# Shaping a minibinder against the exodeoxyribonuclease VII large subunit

The target, from the exodeoxyribonuclease VII large subunit of Lactobacillales: MEYLTVSALTKYIKRKFDADPYLEKVFLTGEISNFRLRPNHQYFSIKDDQAKISAVMFKNAFRKLNFQPEEGMKVMVVGRISIYETTGNYQIYIDQMEPDGIGALYQAYEQLKKNVRK

The starting design, a 73-residue minibinder: GKKKMSKKTAKKIIAKRFKKRKAKKKKKGKMSEAEAEELIDDLAEDYADMSASDDEEENFEFVDQLIDAALDQ

A model of the two together, with the target as the first chain:
């Protein structure tokens, strides 16, 4: 019986992730966390109440945005999932990001509800 | 206060890390020499911007992750 090295196991898992067609294009919603604006490439997190995932946005994808991302903003993203072998962490590489439009609609709804309830 | 690194110094660091990580990839990538130079230049700017931080390890992790992601097909 032979035991795997950590790197061999990680490489195996990464291959499974990279071969999975569902992970090639993932639609994810969450809150921007640990965001600090960088000149070209962006590295931050997307989180909800229970989980957090690291996020990378390359310069070309980031420059296409029509809004300025900021800490705490709720967003909808499209990207691919892969593993960073050195740490064994999976990450989302974001191709598209939009503000969560439901948040804007919810604010409008709350304002309307206040007026009806008098 | 903290001193921000020059882009020229940052570029030397990034180029060295790129070469090291490319060598660890046993599979030949499809990245052209021009694409590699643009990546190195962009990362040098990003790294120089963050070099005032005390957390050098986090800064290397950022750079290395982006290099590896770009080297993957």
């Amino acid at each position: 019986m032979e035991y795997l090295t950590v790197s061999a196991l990680t490489k195996y898992i990464k291959r499974k992730f990279d071969a999975d067609p569902y992970l090639e294009k993932v639609f994810l919603t969450g809150e921007i966390s640990n965001f600090r604006l960088r000149p070209n490439h962006q590295y931050f997190s997307i989180k909800d109440d229970q989980a957090k995932i690291s996020a990378v946005m390359f310069k070309n994808a980031f420059r296409k945005l029509n809004f300025q991302p900021e800490e705490g903003m709720k967003v909808m993203v499209v990207g691919r999932i892969s593993i960073y072998e050195t740490t064994g962490n999976y990450q989302i590489y974001i191709d598209q990001m939009e503000p969560d439009g439901i948040g804007a609609l919810y604010q409008a709804y709350e304002q309307l509800k206040k007026n009806v309830r008098k | 206060g903290k001193k921000k690194m020059s882009k020229k110094t940052a570029k030397k660091i990034i180029a060295k890390r790129f070469k090291k990580r490319k060598a660890k990839k046993k599979k030949k990538g499809k990245m052209s020499e021009a694409e590699a130079e643009e990546l190195i230049d962009d990362l040098a700017e990003d790294y120089a911007d963050m070099s005032a931080s005390d957390d050098e390890e986090e800064n290397f992790e950022f750079v290395d992750q982006l290099i590896d992601a770009a080297l993957d097909q």

The site includes a target loop running from Arg36 to His41, a strand surface carrying Tyr43, Val56, Tyr84 and Tyr93, and nearby Phe58, Lys59 and Lys14. The binder's helix 2 lies against the loop, while helix 3 crosses the strands. All structures and shifts in binding here come from computation, not experiment. Each trial alters the current lead, the best design so far, and is compared with it.

## 1. L43R/L66A

What does L43R/L66A do to helices 2 and 3? Predicted binding is greatly reduced. Both leucines touch the target's His41 in the current lead, and Leu66 also meets its Val56 and Phe58. The variant cannot be placed reliably, perhaps because it gives up this nonpolar packing.

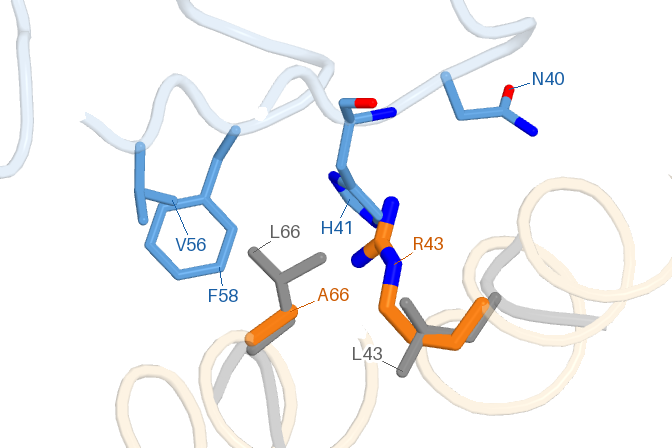
L43R/L66A laid onto the earlier pose, with old side chains gray, new ones orange, and target Asn40, His41, Val56 and Phe58 blue. Each close-up shows one of several predicted models, with close polar atoms joined by dashes; a bond that most other predictions lack is treated as absent in the text.

## 2. E45R/D64Q

How does E45R/D64Q fare, replacing an acid on each of those helices? Computed binding goes down. Binder Glu45 normally rests on target Pro39 and hydrogen-bonds to Asn40, whereas Asp64 only grazes target Tyr84. Arginine may suit the loop poorly, but the new pose is uncertain and neither change is isolated.

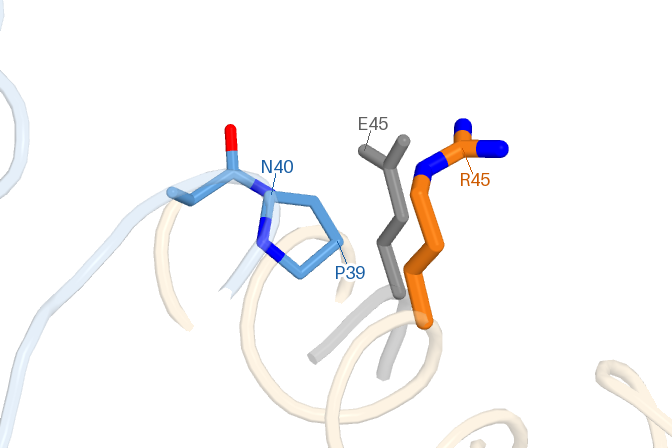
E45R beside target Pro39 and Asn40.

## 3. R21N/D42F

And R21N/D42F, on helices 1 and 2? It ranks far worse. Binder Arg21 hydrogen-bonds to target Thr86, while Asp42 forms a salt bridge with target Lys59 and lies against Asn40 and His41. No dependable pose emerges, though phenylalanine cannot supply that charge pairing.

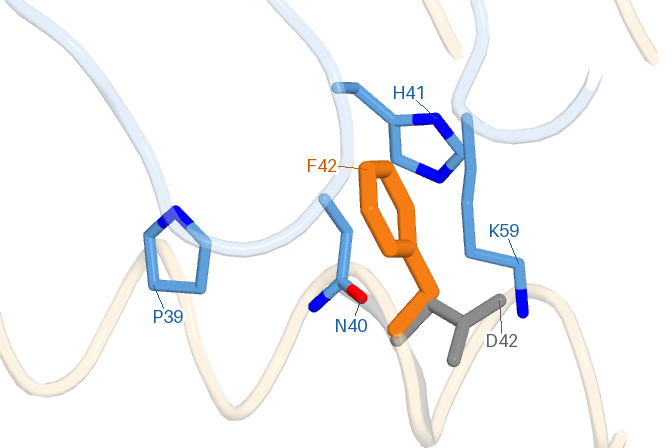
D42F laid onto the earlier pose, near target Asn40, His41 and Lys59.

## 4. D46K/A70Y

What follows from D46K/A70Y, a charge reversal plus a larger side chain? The predicted effect is negative. Binder Asp46 hydrogen-bonds to the backbone of target Asn40 and His41, while Ala70 just brushes target Phe58. Lysine cannot accept hydrogen bonds as aspartate does, a possible cause, although the variant's placement is unresolved.

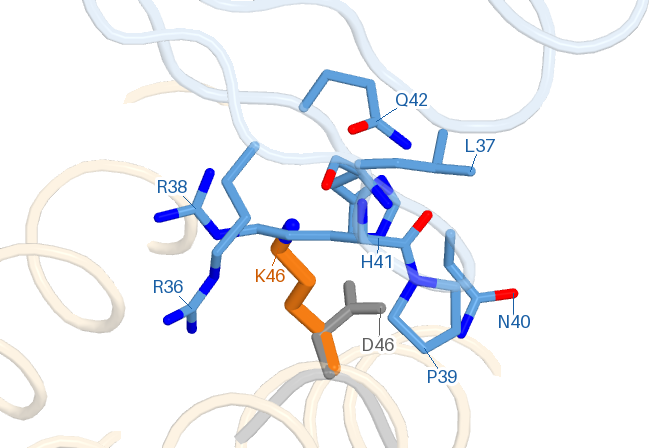
D46K laid onto the earlier pose, along target residues Arg36 to Gln42.

## 5. D46P/D72E

Where does D46P/D72E leave the design? Computed binding falls steeply. Glutamate keeps the charge that binder Asp72 pairs with target Lys14. Proline removes the side chain that bonds to the target loop and may distort helix 2, making it the likelier cause, though there is no trustworthy pose to check.

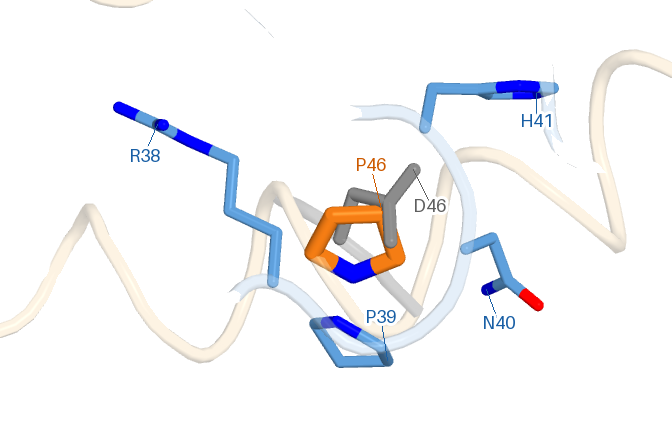
D46P laid onto the earlier pose, facing target Arg38 to His41.

## 6. R21M/D72S

What about R21M/D72S, on helices 1 and 3? Predicted binding is essentially unchanged, and the starting design remains the current lead. The hydrogen bond to target Thr86 and salt bridge to Lys14 disappear, while binder Met50 gains contact with target Arg38, and Asp64 with target Tyr84. The lost links seem dispensable, or else are compensated.

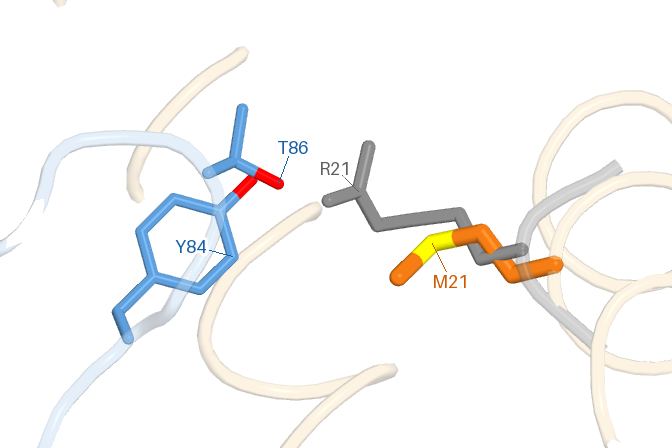
R21M near target Tyr84 and Thr86.

## 7. D46Y/Q65A/A69E

How does the design respond to D46Y/Q65A/A69E? It ranks much worse and has no reliable pose. Besides Asp46, the binder gives up Gln65, which touches target Tyr43 and Tyr84 and hydrogen-bonds to Gln91. An acid also replaces Ala69, which faces target Phe58 and Tyr93. Any of these could contribute.

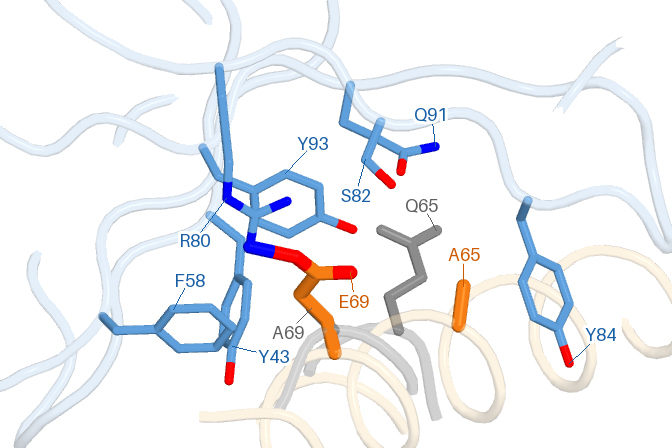
Q65A/A69E among target Tyr43, Phe58, Tyr84, Gln91 and Tyr93.

## 8. E45K/E61R/D72E

Suppose E45K/E61R/D72E reverses two charges and lengthens an acid? Predicted binding is reduced. In the current lead, Glu45 meets target Pro39 and Asn40, Glu61 meets target Tyr84, and Asp72 meets target Lys14. The new contacts are uncertain, but added positive charge may be unwelcome at a site bordered by lysines and arginines.

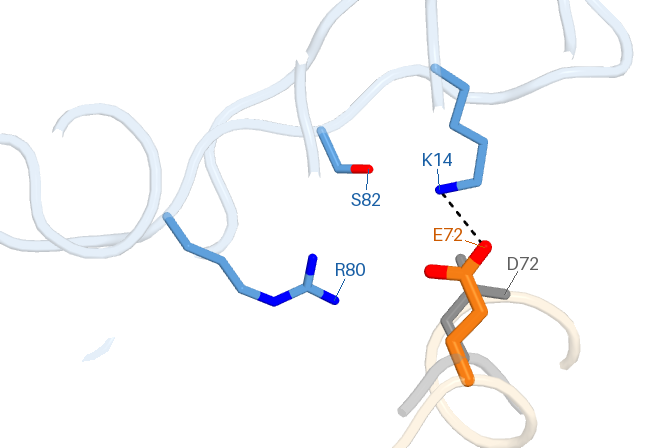
D72E with target Lys14, Arg80 and Ser82.

## 9. E45D

Does it matter if E45D shortens a helix 2 acid by one carbon? Computed binding goes down. Aspartate scarcely reaches target Pro39 and Asn40, and the hydrogen bond is lost. Binder Asp42 also loses its packing against target His41, as does Glu61 against target Tyr84, so the cost may lie partly elsewhere.

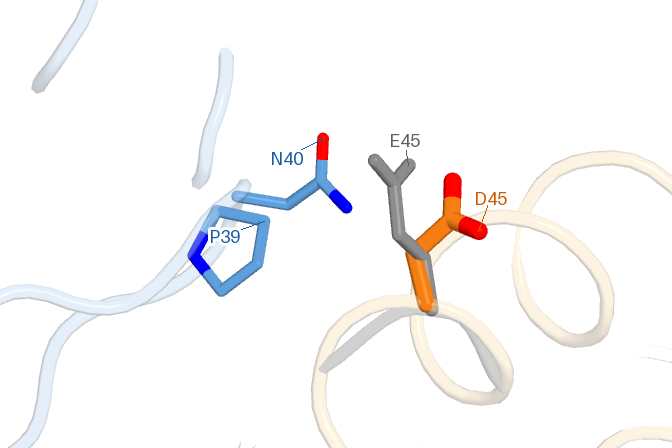
E45D next to target Pro39 and Asn40.

## 10. M50I/D68Y

What comes of M50I/D68Y, on helices 2 and 3? Predicted binding is improved, and both changes enter the current lead. Binder Asp68 hardly reaches target Tyr84, but Tyr68 lies against target Lys14, Tyr84 and Glu85, hydrogen-bonding to the last. Binder Asp64 gains a hydrogen bond to target Tyr84, and Asp72 a salt bridge to target Arg80. Position 50 remains marginal, so the contacts point to the broad tyrosine ring without isolating it.

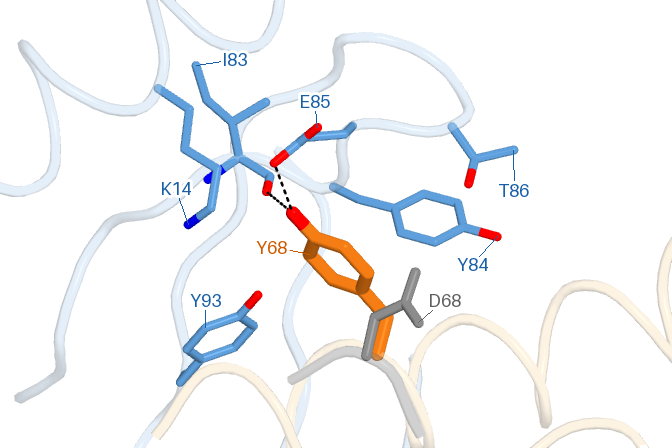
D68Y amid target Lys14, Tyr84 and Glu85.

## 11. D46V

What does D46V do on its own? The predicted effect is strongly negative. Valine cannot reproduce aspartate's hydrogen bonds to target Asn40 and His41 and makes no lasting contact. Binder Asp42 and Leu43 lose contacts too, suggesting that a polar residue at 46 holds this stretch of helix 2 against the loop.

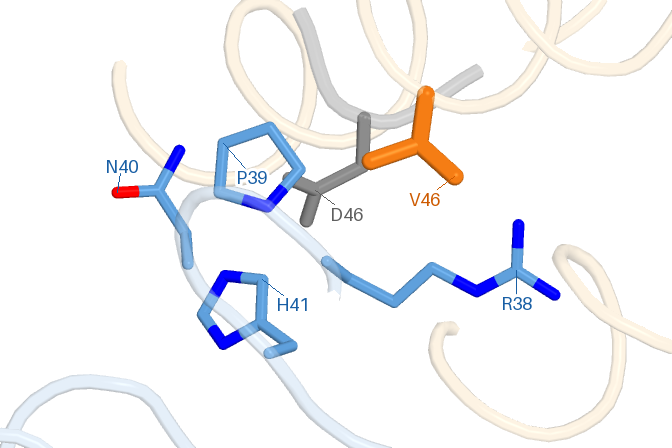
D46V opposite target Arg38, Pro39, Asn40 and His41.

## 12. A69D

And A69D alone, late in helix 3? Predicted binding is sharply reduced, leaving no credible pose. Binder Ala69 sits against target Phe58 and Tyr93. A carboxylate among those rings would probably shed water with little in return.

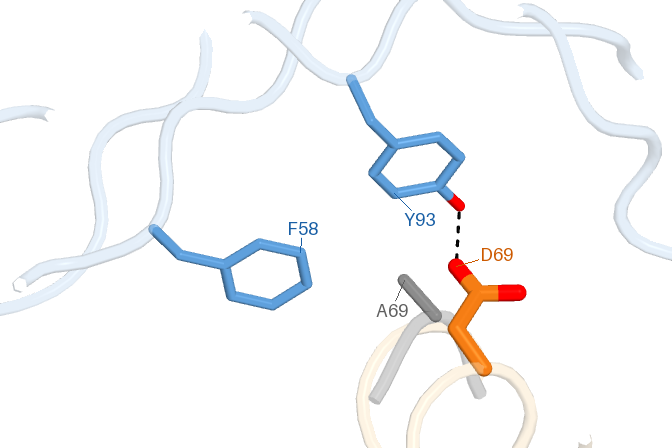
A69D by target Phe58 and Tyr93.

## 13. D42Q/D46Y/L66Y

How do the larger side chains of D42Q/D46Y/L66Y fare? The design ranks far worse. It replaces the binder's partners for target Lys59, for the loop backbone, and for the Val56 and Phe58 patch. Lost bonds or crowding could be responsible, but the complex is too uncertain to tell.

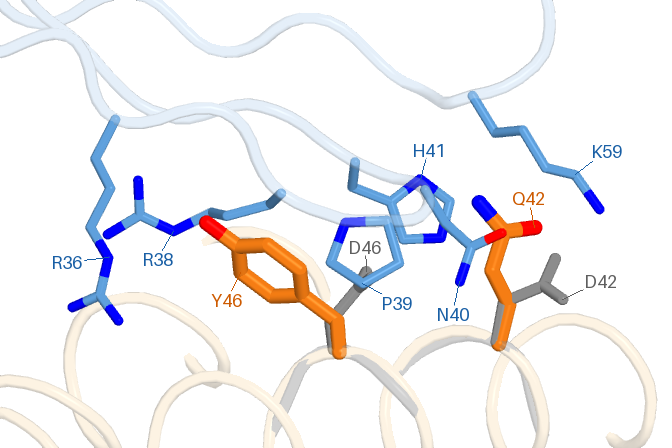
D42Q/D46Y laid onto the earlier pose, near target Asn40, His41 and Lys59.

## 14. A69Y

What happens when A69Y places a ring on helix 3? Computed binding goes up, and this becomes the current lead. Tyr69 keeps alanine's contacts with target Phe58 and Tyr93 and adds Ser82. Broader aromatic packing apparently outweighs the contacts lost between binder Ala70 and target Phe58, and between binder Asp72 and target Arg80. Aspartate's problem here was probably charge rather than size.

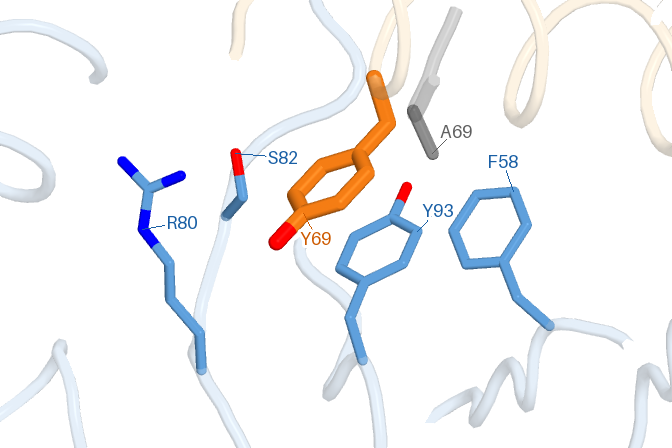
A69Y with target Phe58, Arg80, Ser82 and Tyr93.

## 15. D42L/D64V/Y69A

Where does D42L/D64V/Y69A rank? Far worse, with no convincing placement. Leucine cannot keep the salt bridge to target Lys59, valine cannot keep the hydrogen bond to target Tyr84, and alanine undoes the previous gain. Their shares of the loss are unknown.

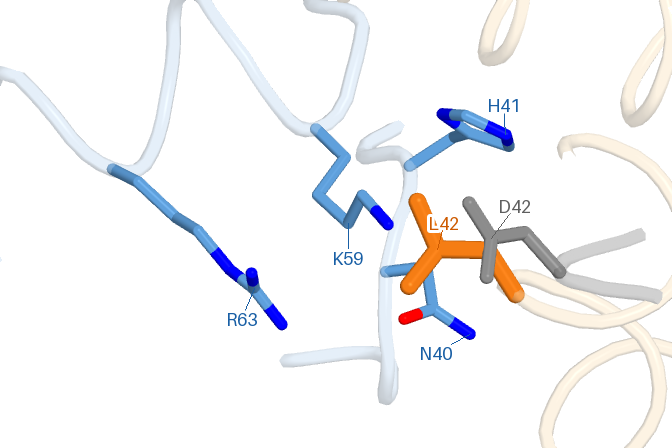
D42L laid onto the earlier pose, beside target Asn40, His41, Lys59 and Arg63.

## 16. L39Q/E61M

What about L39Q/E61M, on helices 2 and 3? Computed binding drops a long way. Binder Leu39 only skims target His41 and Phe58, and glutamine adds a hydrogen bond to that histidine. Met61, like glutamate, merely brushes target Tyr84 and Thr87. These contacts do not explain the result.

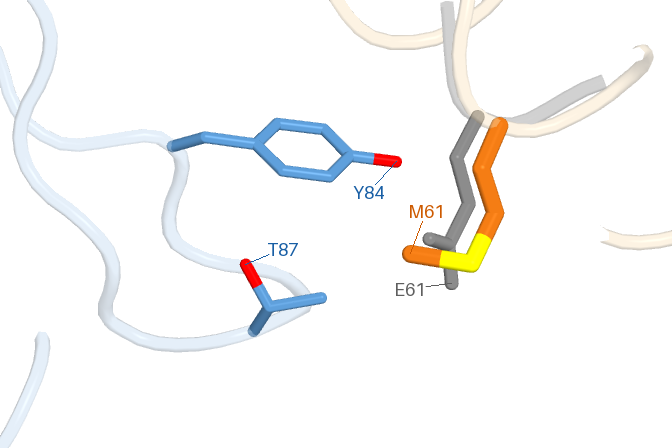
E61M near target Tyr84 and Thr87.

## 17. E45D

How does E45D behave now that the binder carries Ile50, Tyr68 and Tyr69? Predicted binding is about unchanged, and the current lead stays. Aspartate again falls short of firm contact with target Pro39 and Asn40, but nothing is lost elsewhere, which may explain the difference from trial 9.

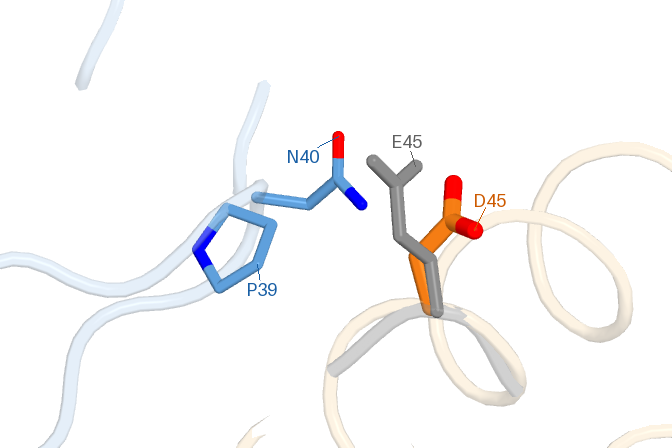
E45D alongside target Pro39 and Asn40.

## 18. E45D/D46N/E61L

What if that change comes within E45D/D46N/E61L? The predicted effect is positive, and all three are carried forward. Binder Asp45 hydrogen-bonds to target Asn40. Asn46 gives up the bonds to that residue but keeps the one to target His41's backbone and packs against it. Leu61 settles onto target Tyr84 and Thr87, which glutamate only grazed. Since E45D alone makes little difference, the gain presumably involves the neutral amide, the nonpolar leucine or both.

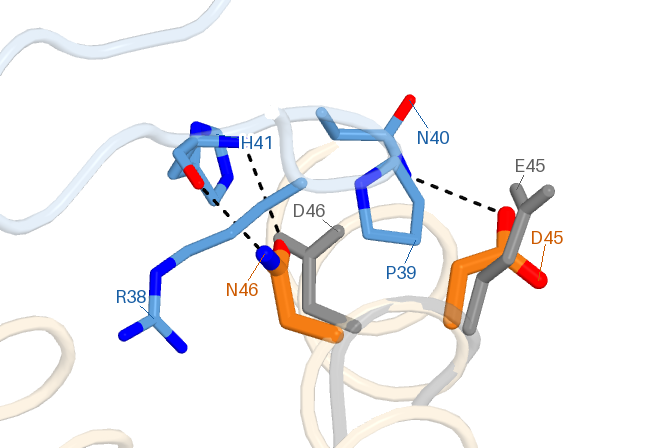
E45D/D46N along target Arg38, Pro39, Asn40 and His41.

## 19. Q65H

What does Q65H do in the middle of helix 3? Predicted binding is reduced. Binder Gln65 rests on target Tyr84, and histidine adds packing and hydrogen bonds with target Gln91 and Tyr93. Binder Tyr69 gains a hydrogen bond to target Arg80 but leaves Ser82, and binder Asp64 loses its packing against target Tyr84. Disturbing these neighbors may cost more than the new bonds return.

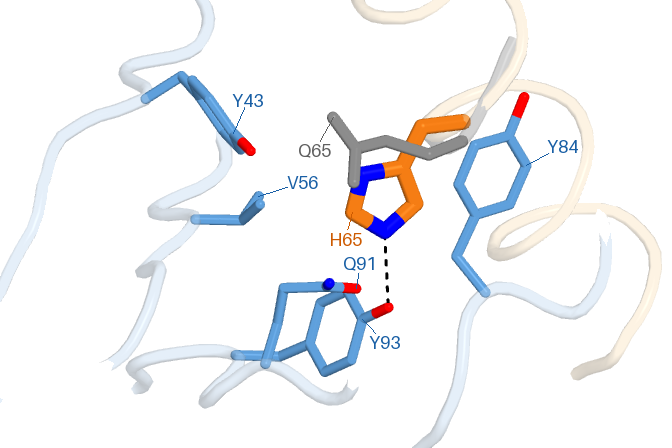
Q65H among target Tyr43, Val56, Tyr84, Gln91 and Tyr93.

## What this target wants

The best design comes from trial 18. It carries E45D/D46N/M50I/E61L/D68Y/A69Y, ranks far better than the start in predicted binding, and has a confidently modelled interface.

Its sequence: GKKKMSKKTAKKIIAKRFKKRKAKKKKKGKMSEAEAEELIDDLADNYADISASDDEEENFLFVDQLIYYALDQ

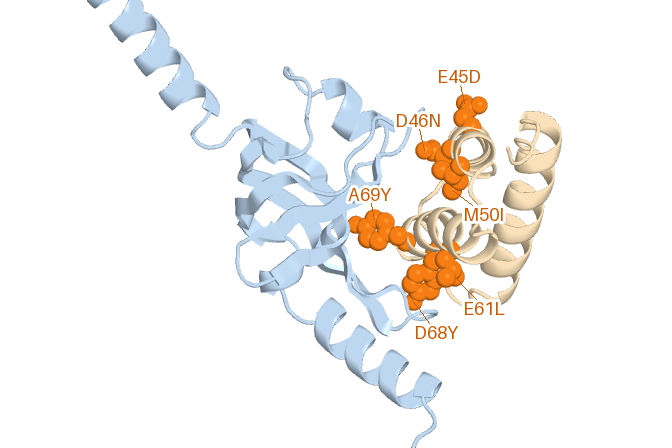
The final complex, with the target pale blue, the binder pale orange, and side chains that differ from the start as orange spheres.

On binder helix 2, the predictions favor a short polar side chain at 46, aspartate or asparagine, that can hydrogen-bond to the target loop's backbone. They also favor keeping Asp42 opposite target Lys59, and Leu43 against target His41, although these are only ever replaced alongside other changes. Position 45 takes either acid, depending on the surrounding sequence.

On helix 3, they favor nonpolar and aromatic packing: Leu61 and Tyr68 around target Tyr84, Leu66 on target Val56 and Phe58, and Tyr69 against target Phe58 and Tyr93. Of these, only Tyr69 is shown to help by a single change.

The clearest things to avoid in the binder are valine at 46, aspartate at 69 and histidine at 65. Combinations that turn interface acids into lysine or arginine also rank worse, as does L39Q/E61M. Extra hydrogen bonds alone do not guarantee better predicted binding.